Interviewer: What chemical problem does this site pose?

Designer: It mixes two surfaces. A greasy patch of leucine, isoleucine and phenylalanine wants nonpolar cover, while the lysines, glutamates and polar chain start around it want matched charges and hydrogen bonds. The target is a STAS-like domain-containing protein from Alphaproteobacteria. Every structure and binding outcome we discuss is computed, from scoring modelled interfaces, and none is measured.

Interviewer: Here are the sequences, numbered sequentially along each chain.

Target: MNTVVFSIAKDFSPHPGPRYAKQGANSGESLRQHLMKILRDHPTKLLIDLDGTKGIGSSFLDEAFGGLVRSEHMSKNDLLNCFEFRSTLDPSYIVEIIDSINRAEPAATH

Starting antibody, VH and VL: VH: QVQLVQSGAEVKKPGSSVKVSCKASGGTLRLYIISWVRQAPGQGLEWMGGIVPMLDVTNYAQKFQGRVTITADESTSTAYMELSSLRSEDTAVYYCARGTLFLNLGFDIWGQGTMVTVSS VL: DIQMTQSPSTLSASVGDRVTITCRASRDISSYLAWYQQKPGKAPKLLIYLASTLQSGVPSRFSGSGSGTEFTLTISSLQPDDFATYYCQQQYKRLLLTFGGGTKVEIK

This is the structural model for those sequences.
Amino acid sequence: MNTVVFSIAKDFSPHPGPRYAKQGANSGESLRQHLMKILRDHPTKLLIDLDGTKGIGSSFLDEAFGGLVRSEHMSKNDLLNCFEFRSTLDPSYIVEIIDSINRAEPAATH
Amino acid sequence: QVQLVQSGAEVKKPGSSVKVSCKASGGTLRLYIISWVRQAPGQGLEWMGGIVPMLDVTNYAQKFQGRVTITADESTSTAYMELSSLRSEDTAVYYCARGTLFLNLGFDIWGQGTMVTVSS
Amino acid sequence: DIQMTQSPSTLSASVGDRVTITCRASRDISSYLAWYQQKPGKAPKLLIYLASTLQSGVPSRFSGSGSGTEFTLTISSLQPDDFATYYCQQQYKRLLLTFGGGTKVEIK
Repeated sequence: MNTVVFSIAKDFSPHPGPRYAKQGANSGESLRQHLMKILRDHPTKLLIDLDGTKGIGSSFLDEAFGGLVRSEHMSKNDLLNCFEFRSTLDPSYIVEIIDSINRAEPAATH
Repeated sequence: QVQLVQSGAEVKKPGSSVKVSCKASGGTLRLYIISWVRQAPGQGLEWMGGIVPMLDVTNYAQKFQGRVTITADESTSTAYMELSSLRSEDTAVYYCARGTLFLNLGFDIWGQGTMVTVSS
Repeated sequence: DIQMTQSPSTLSASVGDRVTITCRASRDISSYLAWYQQKPGKAPKLLIYLASTLQSGVPSRFSGSGSGTEFTLTISSLQPDDFATYYCQQQYKRLLLTFGGGTKVEIK
């Protein structure tokens, strides 16, 4: 399967939560880890559908997608090849995701 | 309505460089992919490289690696393509094209093309 | 990377003919394929994106089909305005794009 549609509302939660898993359920960190497992198990392109949630916080989006650069060490070019984003009901989420990716720098590893 | 307006035709000597500009009128480059495509006389379309200005991500076709530099100036909504060490086979029309970053809708807006002639 | 093989390179046809142009990718590109029309002295014009979706303003006689590695562009009834060169382009690699070699559709 070359492209998998992943609906945040349907396949994760209609109530996206905080930045980190330790802060509460349905965190941006938890979404990021879930998406990385999908990509490692089945190398594919993911179309992320952001429509249908009860609202998505900026810290959630930053951890889920900016965290791909910071924590998962994906290059921005690899990110462009692995992900597509759809947000027809609130296009501002696309802008927030792009801003989060743009600001992200790889975290130091030990 | 967004238009891509390119700089004028150029005649160059072998070994020199050319820098072609592509200005977005009535819009922005910020949330888009900008590609450079050339076409030698009687030949097909050849992708040279592209840039995502907002992410500061650039990539080039292998054939042009080391000779081409693509940049963007977001304050003037202008992209640039510079090709160095010109040869006669670089004689071509050079196009810029714009496409959406995250909806993969193809390249629907093209510049008018810039003829670059390389001759002694 | 991804090589695009387009056939035929030249096609002679008459007004009213059904024209089919094929494009093959060297690897699976899902549906990330676009078709362009180009007339002499003009920039390419987008006809179809995502293999089968018509661009706004493109006549319904144009259609695209295929996924994976095999794609077709069909003109159901060729019109005088359709004598042009047609290119496929993969967009699976967002910053490493490739075109097919082109198909020139000429009057018979």

Interviewer: Start with CDR-L1 of VL. Does Y32D hurt the binder's binding?

Designer: Yes, it is predicted to hurt binding, so the starting design stays the running best. Y32 hydrogen-bonds to the target's T3 and packs against its K45. With D32 the model finds no dependable placement. Aspartate is small and has no ring to cover K45, which probably matters.

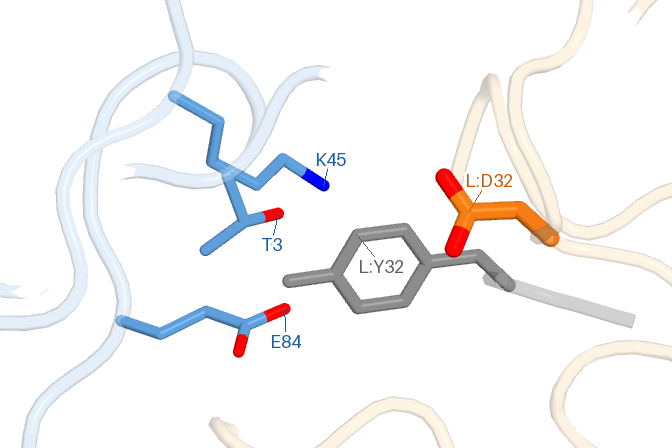
VL Y32D near target residues T3, K45 and E84, with the old side chain gray, the new one orange and the target blue. These views use one predicted model apiece and draw its polar contacts as dashes; the description keeps to bonds found in a majority of the models.

Interviewer: Now CDR-H3 of VH. Should I expect N104P to leave binding to the target intact, or change it?

Designer: Change it, for the better, the model predicts, and P104 joins the running best. The contacts don't really explain why: both N104 and P104 only graze the target's E84. Elsewhere, the side chain of VL Y92 gains a hydrogen bond to the backbone of target N2. Proline does stiffen a loop, which may help.

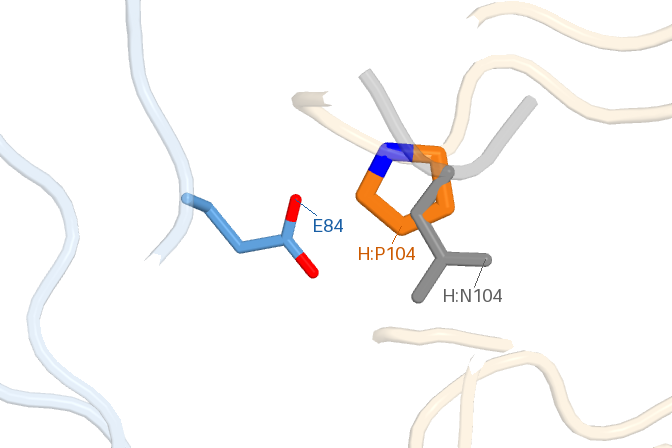
VH N104P beside target residue E84.

Interviewer: In CDR-H1, is binding to the target preserved, improved, or reduced following VH L31N?

Designer: Reduced, and by a wide margin in the predictions; the variant is dropped. L31 makes light contact with the target's V95 and I98, and N31 leaves the model without a trustworthy pose. Asparagine is polar, so it is likely a poor partner for those two nonpolar side chains.

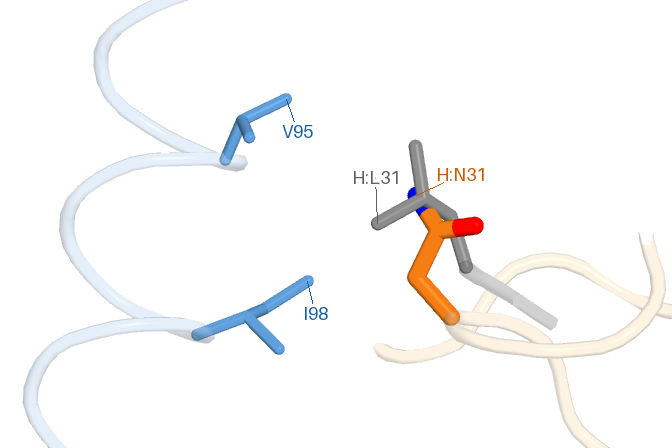
VH L31N, laid onto the earlier design's pose, near target residues V95 and I98.

Interviewer: Back to CDR-H3. Sort VH L103Q into one of three bins: stronger binder, weaker binder, or no change.

Designer: Weaker binder, by a large predicted margin, so L103 stays. It packs against the target's L47 and R86, and its backbone hydrogen-bonds to E84. Q103 gives no reliable interface. My inference is that a polar amide replaces nonpolar packing poorly here.

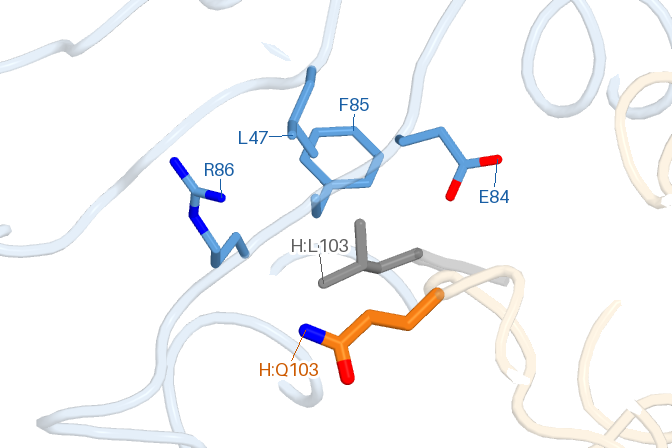
VH L103Q near target residues L47, E84, F85 and R86.

Interviewer: On to CDR-L3. Does VL Y92R hurt the binder's binding?

Designer: Yes, it is predicted to hurt binding badly, and the running best is unchanged. Y92 packs on the target's N2 and K45, its side chain hydrogen-bonds to N2, and its backbone hydrogen-bonds to K45. None of this is confidently retained with R92. Losing the aromatic ring is a likely cause.

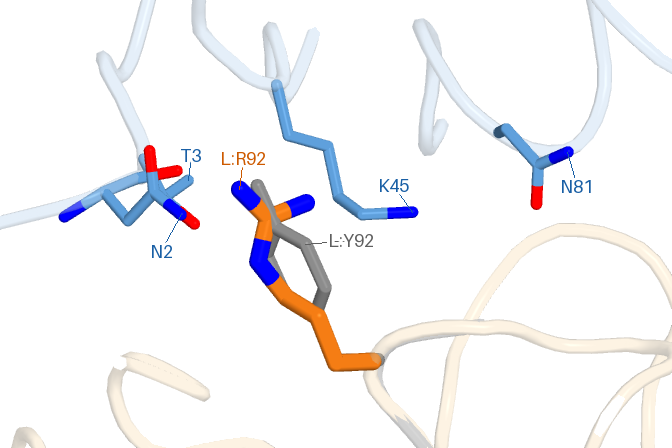
VL Y92R, laid onto the earlier design's pose, near target residues N2, T3, K45 and N81.

Interviewer: Same position, opposite charge. Should I expect VL Y92E to leave binding intact, or change it?

Designer: Change it, for the worse, and the predicted loss is again large. Y92 stays. Its contacts with N2 and K45 are the ones just described, and E92 has no settled pose to replace them. A negative charge near K45 sounds attractive, but it evidently doesn't make up for the missing ring in the model.

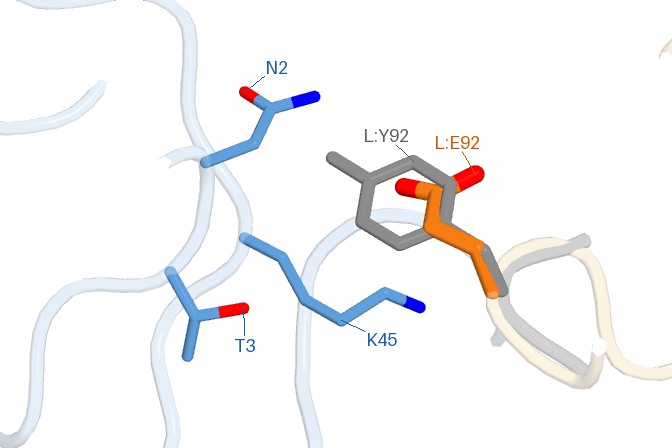
VL Y92E, laid onto the earlier design's pose, near target residues N2, T3 and K45.

Interviewer: In CDR-H3, is binding preserved, improved, or reduced following VH L101Y?

Designer: Reduced, strongly, according to the predictions, so L101 is kept. It packs on the target's L80 and I98, both nonpolar. With Y101 the modelled interface is no longer dependable. Tyrosine is larger and carries a polar hydroxyl, so it may not suit the space leucine fills.

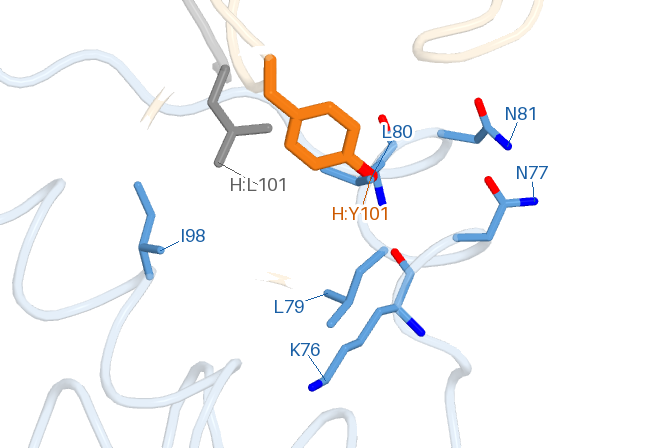
VH L101Y, laid onto the earlier design's pose, near target residues including L80 and I98.

Interviewer: Sort VL D28R, in CDR-L1, into stronger binder, weaker binder, or no change.

Designer: Weaker binder, the model predicts, and the mutation is not carried forward. D28 packs on the target's N2 and hydrogen-bonds to it through its backbone. R28 only skims M1 and N2. Elsewhere, VH V57 loses its packing on L80, and VL Y92 its side-chain hydrogen bond to the N2 backbone. The long, charged arginine seems to fit poorly beside N2.

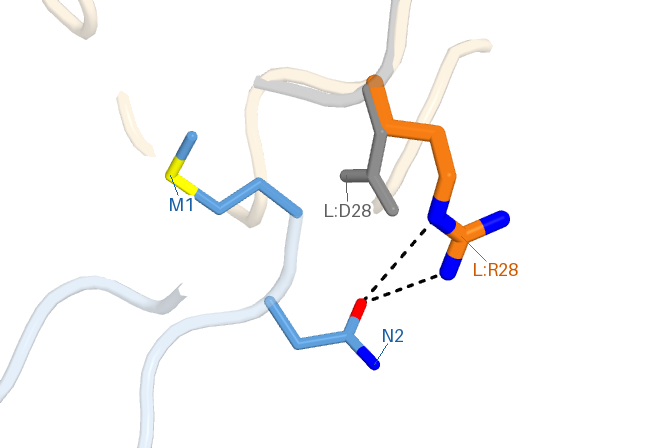
VL D28R near target residues M1 and N2.

Interviewer: Position 32 of VL again. Does Y32T hurt binding?

Designer: Yes, the predicted damage is large, and Y32 remains. In the running best it packs on the target's T3 and K45. T32 yields no convincing pose. Threonine keeps a hydroxyl but not the ring, which suggests that the aromatic surface matters.

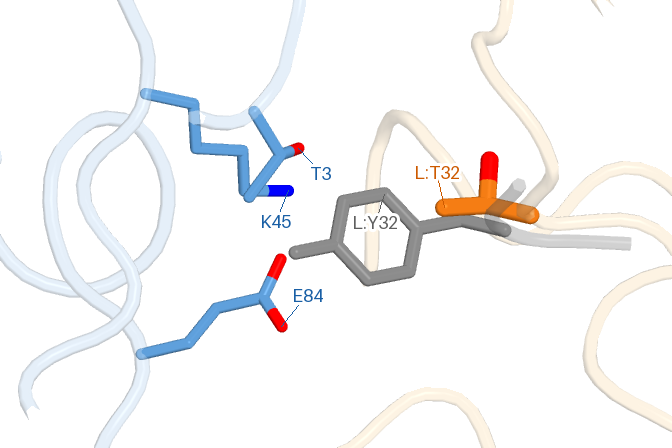
VL Y32T near target residues T3, K45 and E84.

Interviewer: In CDR-H2, should I expect VH L55Y to leave binding intact, or change it?

Designer: Change it, for the worse, and by a lot in the predictions. L55 stays. It packs among the target's K76, L80, I101 and N102, whereas Y55 can't be placed with confidence. The bulkier ring is probably too much for that site.

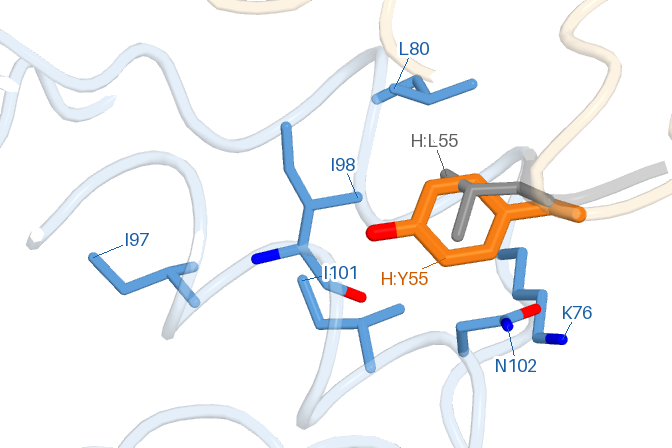
VH L55Y, laid onto the earlier design's pose, near target residues including K76, L80, I101 and N102.

Interviewer: Is binding preserved, improved, or reduced following VL L95R, in CDR-L3?

Designer: Reduced, and heavily, the model predicts; the running best holds. L95 has only slight contact with the target's N77 and L80, yet R95 leaves no credible pose. A charged side chain is likely unwelcome next to nonpolar L80.

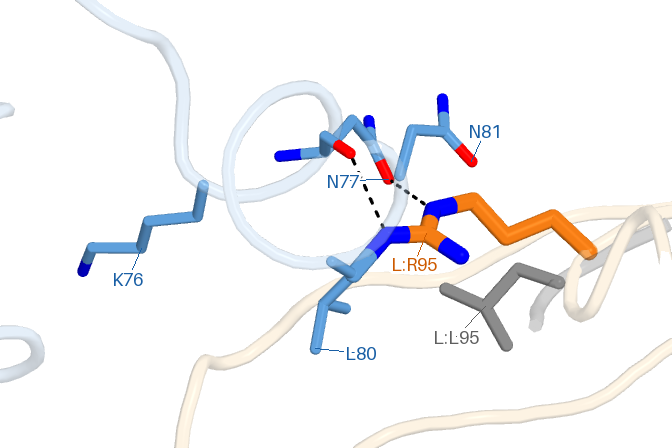
VL L95R near target residues K76, N77, L80 and N81.

Interviewer: VL Y32D was tried on the starting design. Sort it again, now alongside P104.

Designer: Weaker binder, by prediction, so Y32 stays once more. This time D32 is placed, and it forms a salt bridge with the target's K45. But it gives up the packing on T3 and K45 and sits near E84, a like charge. VH F102 gains packing on I94 and VL D28 a hydrogen bond to the M1 backbone, while VH L55 loses K76, V57 loses L80 and L103 its backbone bond to E84. One salt bridge apparently doesn't repay the lost ring.

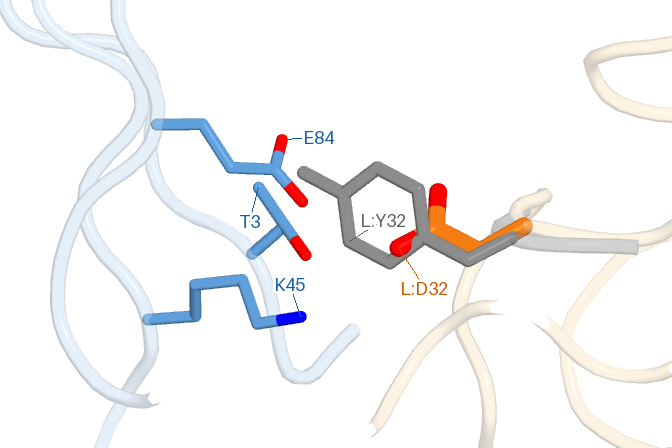
VL Y32D, in the design carrying P104, near target residues T3, K45 and E84.

Interviewer: Does VH P104R hurt the binder's binding?

Designer: Yes, severely, in the predictions, and P104 is retained. P104 just brushes the target's E84. R104 could in principle pair with that glutamate, but the model offers no firm pose. The contacts don't explain the size of the loss.

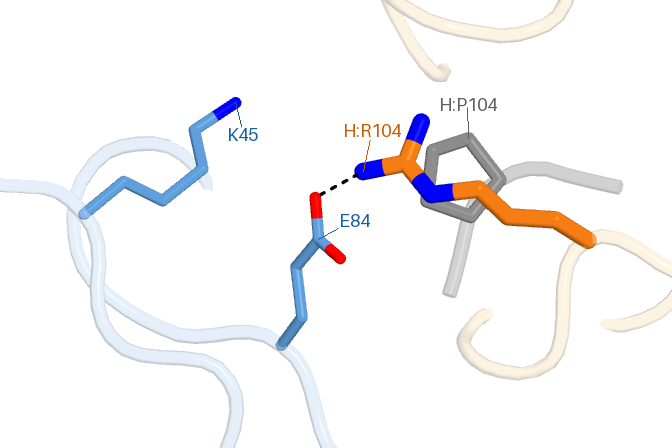
VH P104R near target residues K45 and E84.

Interviewer: In CDR-H2, should I expect VH D56G to leave binding intact, or change it?

Designer: Change it, for the better, the model predicts, and G56 joins the running best. Neither D56 nor G56 holds a steady target contact, so any benefit must be indirect. VH F102 gains packing on I94 and a backbone-to-backbone hydrogen bond with F85, and the VL S30 side chain gains one to the T3 backbone. Against that, V57 loses L80, L101 loses I98 and L103 loses R86. Those shifts don't settle the cause.

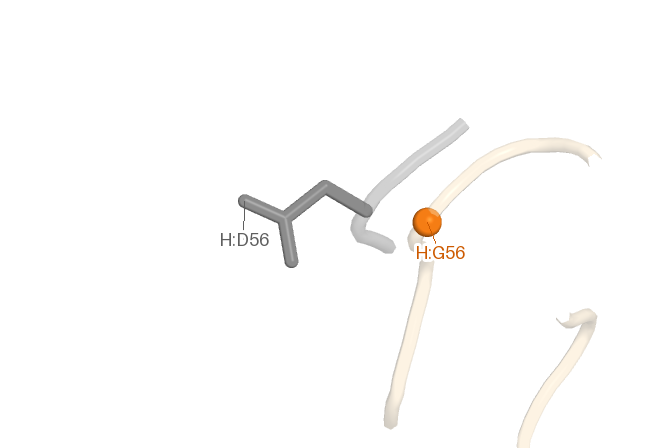
VH D56G, where no target residue is close enough to be drawn.

Interviewer: In CDR-L1, is binding preserved, improved, or reduced following VL S30L?

Designer: Improved, by prediction, and L30 is carried forward. The S30 side chain hydrogen-bonds to the backbones of the target's N2 and T3 and packs on N2. L30 swaps those bonds for packing across M1, N2 and T3. VH L31, L101 and L103 also gain packing on V95, I98 and L47, though L103 loses its backbone bond to E84 and VL Y32 its bond to T3. Broader nonpolar cover is the likely gain.

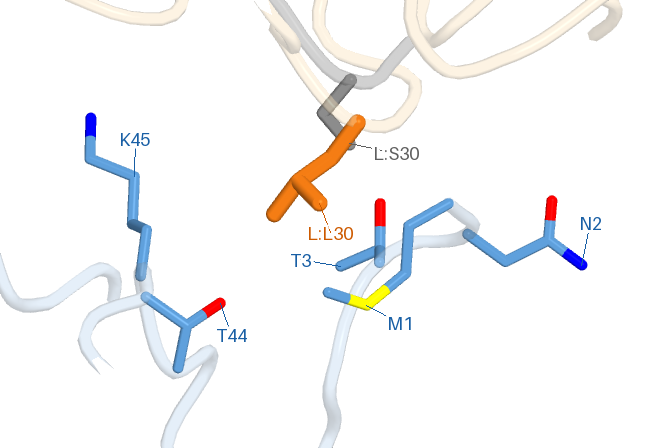
VL S30L near target residues M1, N2, T3, T44 and K45.

Interviewer: So which design is the overall best?

Designer: The one carrying VH N104P, VH D56G and VL S30L. It is predicted to bind far better than the start.

Best design, VH and VL: VH: QVQLVQSGAEVKKPGSSVKVSCKASGGTLRLYIISWVRQAPGQGLEWMGGIVPMLGVTNYAQKFQGRVTITADESTSTAYMELSSLRSEDTAVYYCARGTLFLPLGFDIWGQGTMVTVSS VL: DIQMTQSPSTLSASVGDRVTITCRASRDILSYLAWYQQKPGKAPKLLIYLASTLQSGVPSRFSGSGSGTEFTLTISSLQPDDFATYYCQQQYKRLLLTFGGGTKVEIK

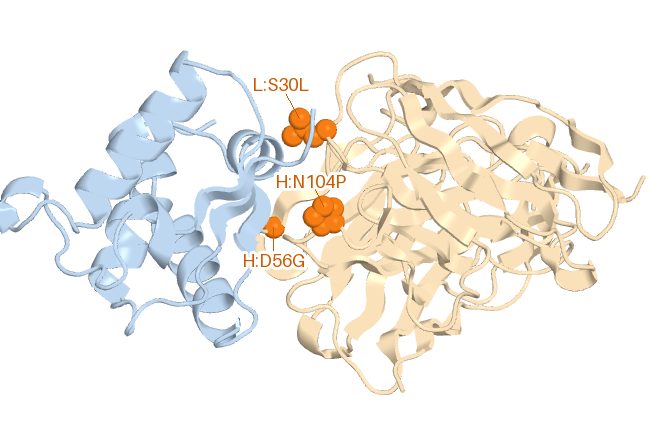
The whole final complex, with the target pale blue, the binder pale orange and the changed side chains as orange spheres.

Interviewer: What does this target want from a binder?

Designer: The predictions favor nonpolar side chains from VH over the greasy patch. L31, L55, L101 and L103 each lose heavily in the one substitution tried, to asparagine, tyrosine, tyrosine and glutamine, so both polarity and extra bulk look risky. F102 covers L80, F85, I94 and I98 but was never varied.

From VL, keep the tyrosines at 32 and 92 beside K45. Aspartate and threonine fail at 32, arginine and glutamate at 92, so neither charge nor a hydroxyl alone replaces the ring. R94 forms a salt bridge with E84, though it is untested. Leucine suits position 30, against M1, N2 and T3, while arginine is disfavored at 28 and 95.

Proline at VH 104 beats both asparagine and arginine, and glycine at VH 56 beats aspartate. Their contacts don't say why, so treat those two as predictions for this design, not general rules.